# A nanobody against adenylate kinase 1, mutation by mutation

The surface this nanobody covers on adenylate kinase isoenzyme 1 is made mostly of helices and loops. It includes a glycine-rich loop, several arginines and a patch of nonpolar side chains.

Target sequence: MSTEKLKNHKIIFVVGGPGSGKGTQCEKIVQKYGYTHLSTGDLLRAEVSSGSERGKMLKAIMEKGELVPLDTVLDMLRDAMVAKADVSKGFLIDGYPREVKQGEEFEKKIAPPTLLLYVDAGKETMVKRLLKRGETSGRVDDNEETIKKRLETYYKATEPVITFYKSRGIVRQLNAEGSVDEVFQQVCSHLDTL

Starting nanobody: QVQLVESGGGLAKPGGSLRLSCVATGTKIILYSLGWYRQAPGKDRELVAEIIIAIEIKYADSVKGRFTISRDDAKNAVYLQMSDLKSEDTAVYYCNINQRGGRESDDDGEDYWGQGTRVTVSS

The two are predicted to dock like this:
Amino acid sequence: MSTEKLKNHKIIFVVGGPGSGKGTQCEKIVQKYGYTHLSTGDLLRAEVSSGSERGKMLKAIMEKGELVPLDTVLDMLRDAMVAKADVSKGFLIDGYPREVKQGEEFEKKIAPPTLLLYVDAGKETMVKRLLKRGETSGRVDDNEETIKKRLETYYKATEPVITFYKSRGIVRQLNAEGSVDEVFQQVCSHLDTL
Amino acid sequence: QVQLVESGGGLAKPGGSLRLSCVATGTKIILYSLGWYRQAPGKDRELVAEIIIAIEIKYADSVKGRFTISRDDAKNAVYLQMSDLKSEDTAVYYCNINQRGGRESDDDGEDYWGQGTRVTVSS
């Protein structure tokens, strides 16, 4: 089945770092709007675990410490989207893109995204949320300095992607400081315009 | 119970090579993103290399072109091949596995850390 059906679908890139609440918001979007939530990480894990010919090839690449070819990641995304095209109300693409080139190749091979939802609680709030999680999990190495460094790395990697899509006018930045419901109201205000 | 055991550290001379190994038990690493971190005396722990479920590999600028991260899912192991070692590479090296890579949400999943293996580079 070709990508022609995907041209008319809503395709949402979802970006958010650790402690942002992105996962909870994605779950609520699926429940309310009937979108299909696709994670590139989950698709890759499933393909490798299946033992398919593509999965065997991917496993060999991973064992060398090499990157999976971008075309293969895009093929997995396209296949999953096409499989759900007749029943889905839209798609949430999670964990992709991680750099501008990936976004450009997605548009070329699949379809342009409708929006990018940027779920951001700010560094201070995300640090607090992750510290509280670490206290209950008992993890020894989950301290404030390690968390701050993870967040710095996340923001540095994310900034070019956000800047690129802002120039296209499709970024919708959410203030994820508030409650789950307050953040979801912002989500709805953007998705209801589609 | 998930455990990570690093090995392969030791003493090296500048320009030398070492290969660090990290073997996981209690889970399958194919389901995770994999990383090596290091902590030099008096400094914070820093990322050295990370495989984000084979979609992206990241290296610290200081090690690019000298270090290579890899994995062997049959042995349930992750490796760090270190070449052209420098004195500033002296540190305790820690293995990490985590569920980041498309699930960077409120619940990042679990992070697991090894006990570390010491690398000393001196003339």

All structures and binding outcomes here are computed, and none comes from an experiment. Numbering is sequential along each chain, not by an antibody scheme. Mutations are always in the nanobody, and each mutant is compared with the reference, the best design up to that point.

## S to D at position 105

In CDR3, S105 rests against the target's K22. The mutation is predicted to be tolerated, with no real change, and the reference stays. The aspartate only grazes target P18 and forms no salt bridge with the lysine, so its charge apparently goes unused.

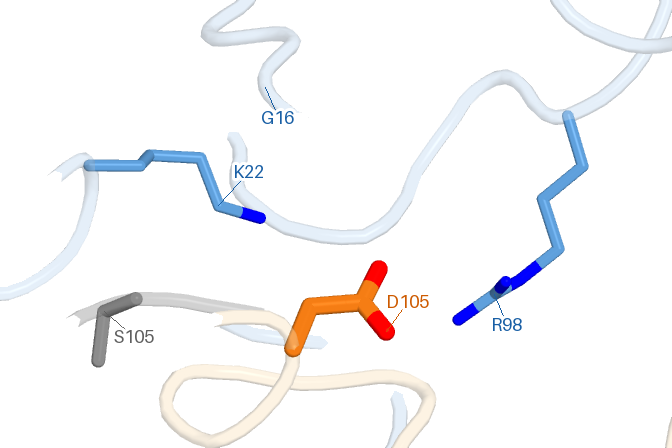
S to D at position 105 near target G16, K22 and R98, with the old binder laid onto the new pose, the old side chain gray, the new one orange and target residues blue. Throughout, dashed lines are the polar contacts of just the one model drawn; some don't hold up in repeat predictions, and the text doesn't count them.

## Q to W at position 99

Q99, in CDR3, only brushes the target's R45. This mutant is expected to be a stronger binder and becomes the reference. W99 packs against R45 and makes a backbone hydrogen bond to it, while the nanobody's L31 and R100 also gain contacts there. A broad aromatic ring suits arginine's long, flat-tipped side chain, which probably explains the gain.

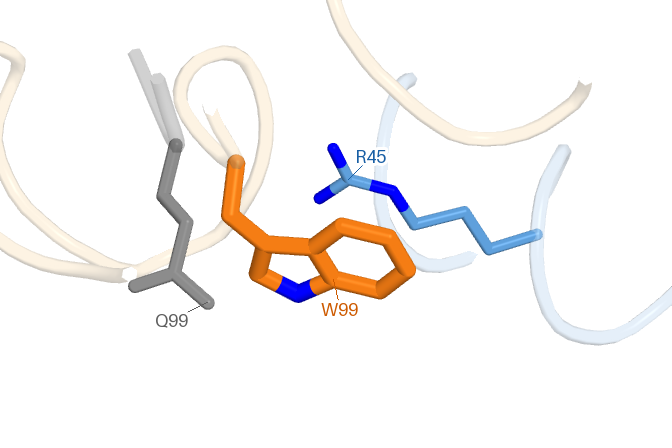
Q to W at position 99, beside target R45.

## E to F at position 56, E to L at position 104

E56, in CDR2, forms a salt bridge with the target's R98, while E104, in CDR3, has no lasting contact. The pair is predicted to be severely damaging and is dropped. No reliable bound structure emerges. Leaving R98 without its acidic partner may be the cause, but the two mutations are not separated here.

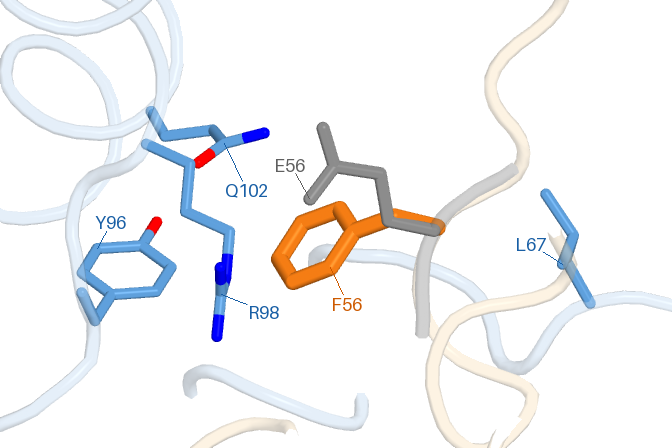
E to F at position 56, with target L67, Y96, R98 and Q102.

## R to G at position 103, D to M at position 107

In CDR3, R103 bonds to the target's H37 backbone and forms a salt bridge with its D42. D107 skims target R133 and R139. Predicted binding is about the same, so the reference stands. G103 loses the arginine's contacts, and M107 makes a backbone hydrogen bond to R139. Either the arginine contributes little or the two changes offset each other.

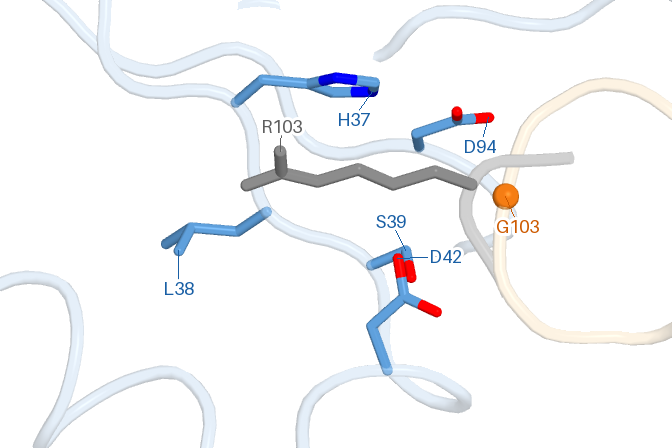
R to G at position 103, with target H37, S39, D42 and D94.

## L to D at position 31, N to V at 98, G to L at 102, R to L at 103

L31, in CDR1, lies against the target's R45 and V48. In CDR3, N98 and G102 lightly touch R45, and R103 holds target H37 and D42. The mutant is expected to be a far weaker binder and is discarded. It cannot be placed on the target with confidence. A charge beside V48 or crowding at position 102 could be responsible.

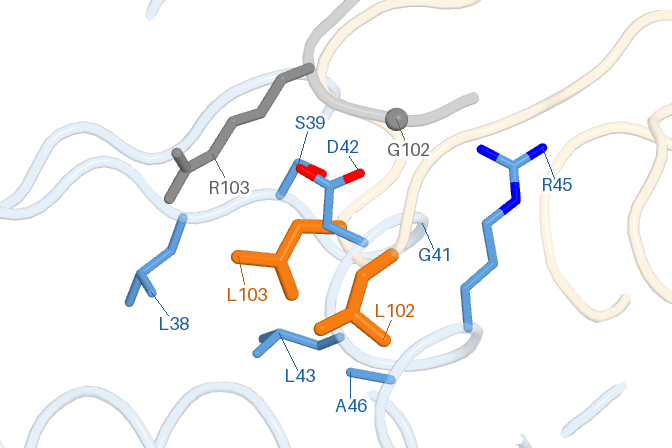
R to L at position 103 and G to L at 102 near target S39, G41, D42 and R45, with the mutant laid onto the earlier design's pose.

## I to L at position 55, E to F at 56, G to E at 101, R to A at 103

In CDR2, I55 contacts the target's T40 and L44, and E56 pairs with its R98. In CDR3, G101 grazes target G41, R45 and R98, and R103 holds H37 and D42. The set is predicted to be advantageous, and all four mutations enter the reference.

L55 now also reaches target V73, and F56 packs against R98 and E99. E101 forms a salt bridge with R98 and hydrogen bonds with target S39 and the G41 backbone. The backbone of A103 bonds to target R150. No one mutation can take the credit, but E101 plausibly takes over as the acidic partner of R98. That would explain why F56 is accommodated here and was not alongside L104 earlier.

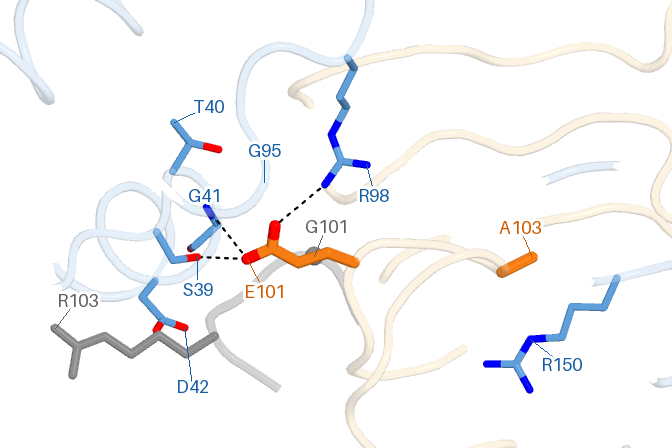
G to E at position 101 and R to A at 103, with target S39, G41, R98 and R150.

## L to G at position 31

L31 packs against the target's R45 and V48 and bonds to R45 through its backbone. The mutation is predicted to be highly damaging and is not kept. Glycine preserves that bond but loses the packing, and the nanobody's W99 loses its own hydrogen bond to R45. The leucine side chain therefore seems to matter, both for covering V48 and for steadying its neighbors.

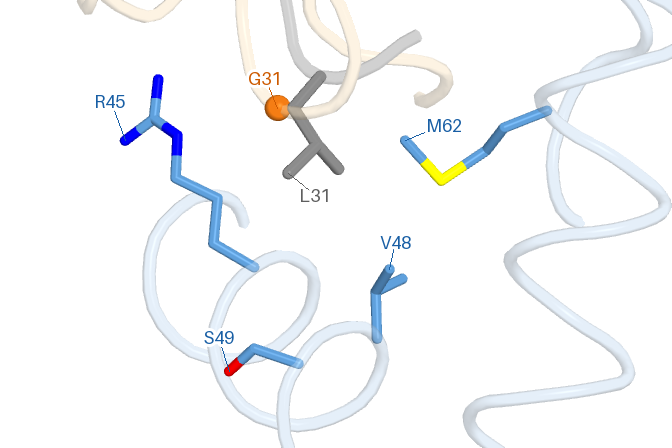
L to G at position 31, with target R45, V48, S49 and M62.

## I to V at position 30, L to D at 31, I to N at 53, E to V at 110

I30 rests on the target's K59 and M62, L31 on R45 and V48, and I53 on G41, L44 and R45. E110 barely reaches target R139. A much weaker binder is expected, and the reference is unchanged. No dependable complex is obtained. Polar residues at 31 and 53 probably suit this largely nonpolar patch poorly, though neither is tested alone.

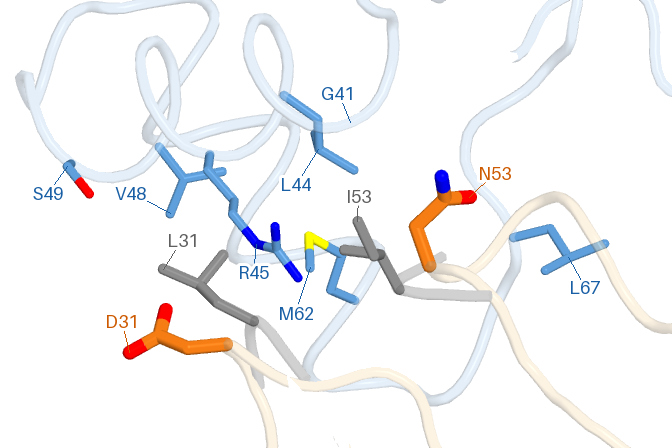
I to N at position 53 and L to D at 31 near target L44, R45 and V48, with the mutant laid onto the earlier design's pose.

## E to L at position 104

In the current reference, E104 lies against the target's Y154. The mutation is predicted to be tolerated but brings no clear gain and is not adopted. Leucine keeps that contact, suggesting the charge is dispensable. The mutant carries both F56 and L104, so the earlier result for that pair evidently depends on the surrounding sequence.

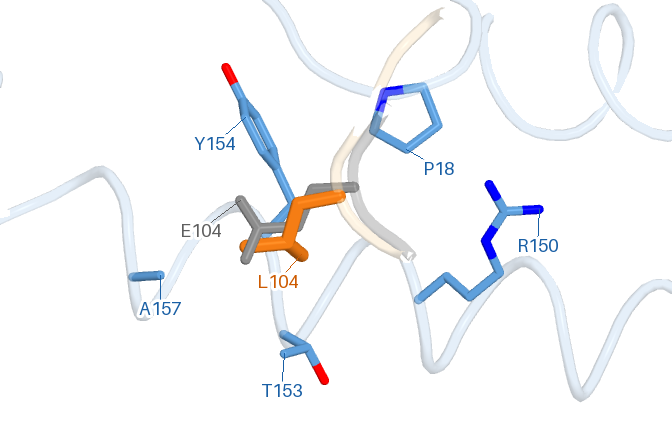
E to L at position 104, with target P18, R150, T153 and Y154.

## I to K at position 57, D to Y at position 106

I57, in CDR2, contacts the target's L67. D106, in CDR3, bonds to the target's backbone from G19 to G23 and pairs with R133. The outcome is predicted to be neutral, and neither mutation is carried forward. K57 still touches L67. Y106 gives up the loop bonds, packs against target P18, L130, R133 and R139, and hydrogen-bonds to D142 and R150. One set of interactions may simply replace another of similar worth.

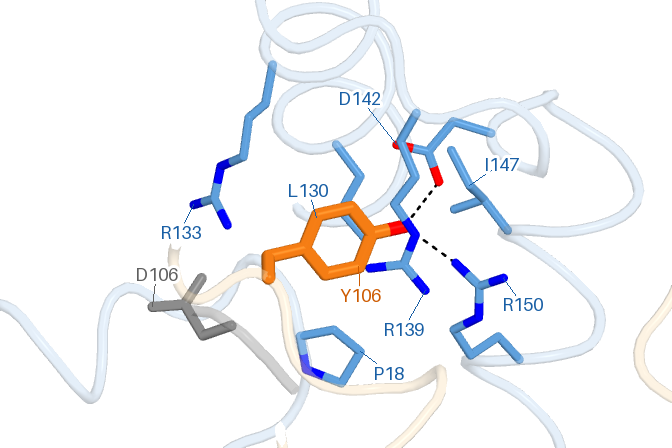
D to Y at position 106 among target P18, L130, R133, D142 and R150, with the old binder laid onto the new pose.

## L to Y at position 55, F to V at position 56

L55 fits against the target's T40, L44 and V73, and F56 against R98 and E99. This mutant is expected to be a far weaker binder and is set aside. Y55 retains only V73, and V56 merely brushes target L67 and R98. Tyrosine may be too large for its site and valine too short for its own.

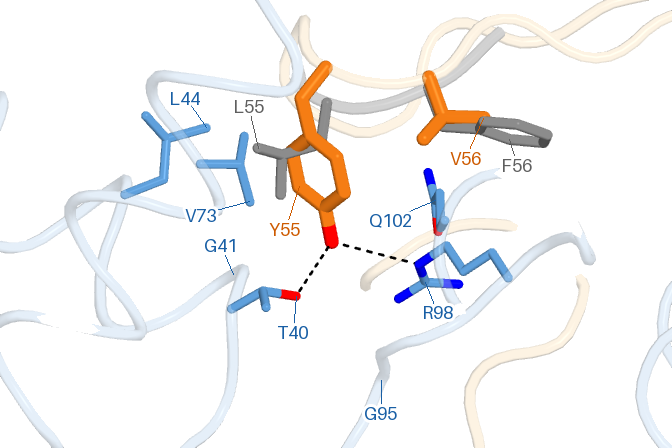
L to Y at position 55 and F to V at 56, with target T40, L44, V73 and R98.

## F to H at position 56, R to Q at 100, D to S at 108, D to I at 111

F56 covers the target's R98 and E99. In CDR3, R100 sits near the like-charged target R139 and R150, D108 pairs with R133, and D111 grazes R139. Together the mutations are predicted to be damaging, so the reference stays. H56 keeps the ring's contacts and Q100 removes the repulsion, but S108 loses the salt bridge and I111 makes only slight contact. Removing two acids near target arginines may outweigh the relief.

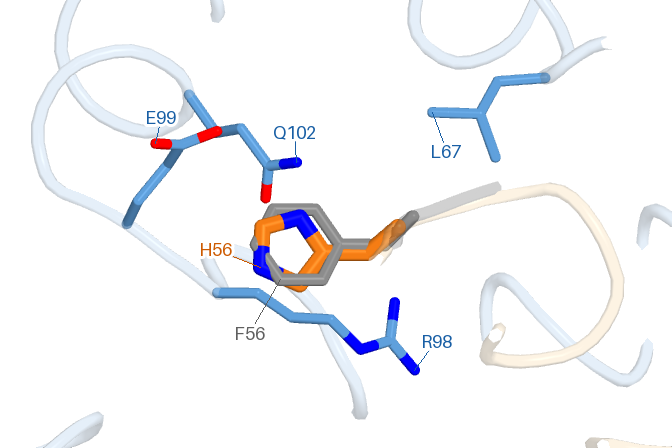
F to H at position 56, with target L67, R98, E99 and Q102.

## S to D at position 105, D to E at position 108

S105 now lightly touches the target's P18 and R150, and D108 forms a salt bridge with R133. The pair is predicted to be advantageous and joins the reference. E108 keeps the bridge, D105 only grazes P18, and framework E46 gains a salt bridge with target K149. More negative charge may suit this basic region, although D105 alone made no difference in the starting design.

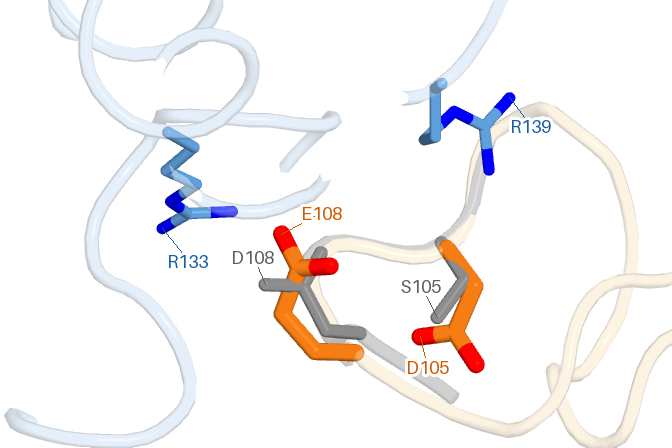
D to E at position 108 and S to D at 105, with target R133 and R139.

## L to V at position 34, K to V at position 58

L34, in CDR1, has no persistent target contact, and K58, in CDR2, just reaches the target's T153. The mutant is expected to be a stronger binder and becomes the reference. The valines make no new contacts, so the interface does not explain the gain. An effect on the nanobody's own structure is possible.

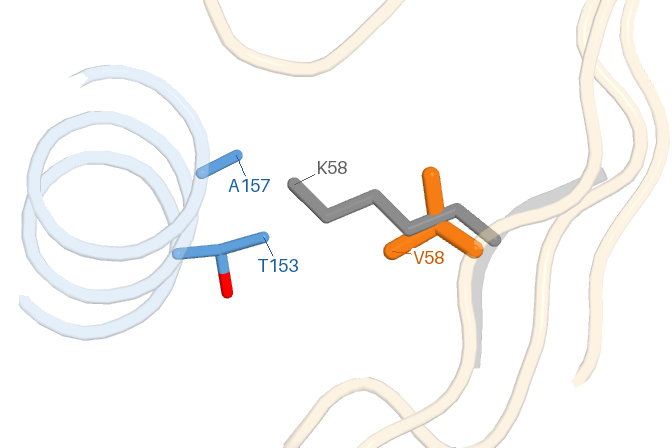
K to V at position 58, with target T153 and A157.

## I to L at position 57

I57 packs against the target's L67. The mutation is predicted to be damaging and is not kept. Leucine still touches L67, but the nanobody's I52 loses contact with target R98, and F56 shifts from target E99 to Q102. A small rearrangement of CDR2 may be the cause. Since lysine was tolerated here alongside Y106, the position does not strictly need isoleucine.

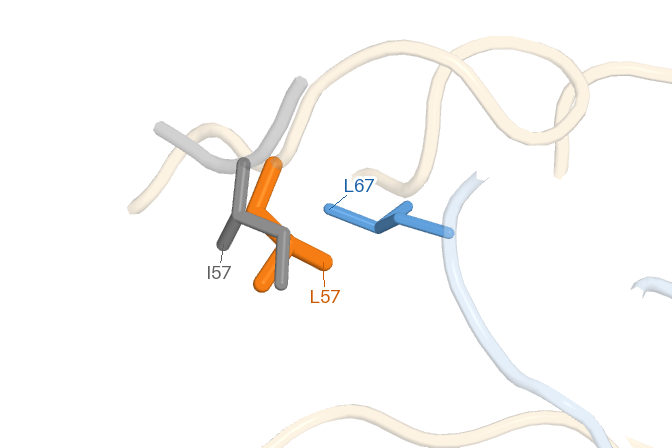
I to L at position 57, beside target L67.

## The final design

The best design overall is the reference that gained V34 and V58. It also carries L55, F56, W99, E101, A103, D105 and E108. It is expected to be a far stronger binder than the starting nanobody, and its modelled interface is confident.

Final sequence: QVQLVESGGGLAKPGGSLRLSCVATGTKIILYSVGWYRQAPGKDRELVAEIIIALFIVYADSVKGRFTISRDDAKNAVYLQMSDLKSEDTAVYYCNINWREGAEDDDEGEDYWGQGTRVTVSS

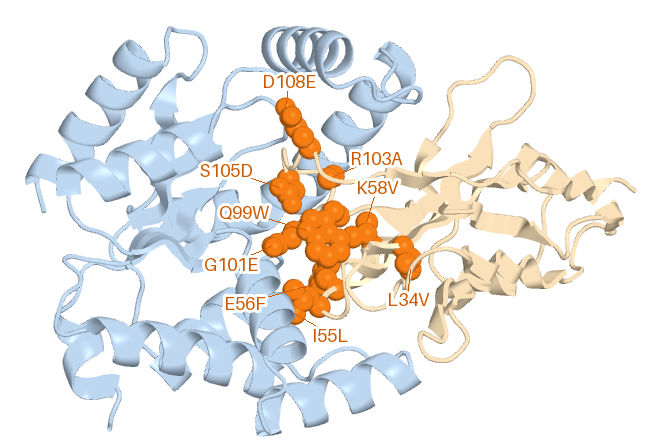
The whole final complex, with the target pale blue, the binder pale orange and side chains that differ from the start as orange spheres.

## What this target wants from a binder

The predictions favor nonpolar cover over the target's L44, V48, M62 and L67, supplied by the nanobody's I30, L31, I53, A54, L55 and I57. Around target R45, they favor leucine at 31 and tryptophan at 99, the two positions best supported by single mutations.

At target R98, the favored arrangement is an aromatic ring at 56 together with an acid at 101. Acids at 106, 108 and 111 complement the target's glycine-rich loop, R133 and R139. Positions 103 to 106 appear more forgiving.

The predictions argue against glycine at 31 and leucine at 57. With less certainty, because these mutations came in groups, they also disfavor polar residues at 31 and 53, tyrosine at 55 with valine at 56, and leaving the target's arginines without acidic partners.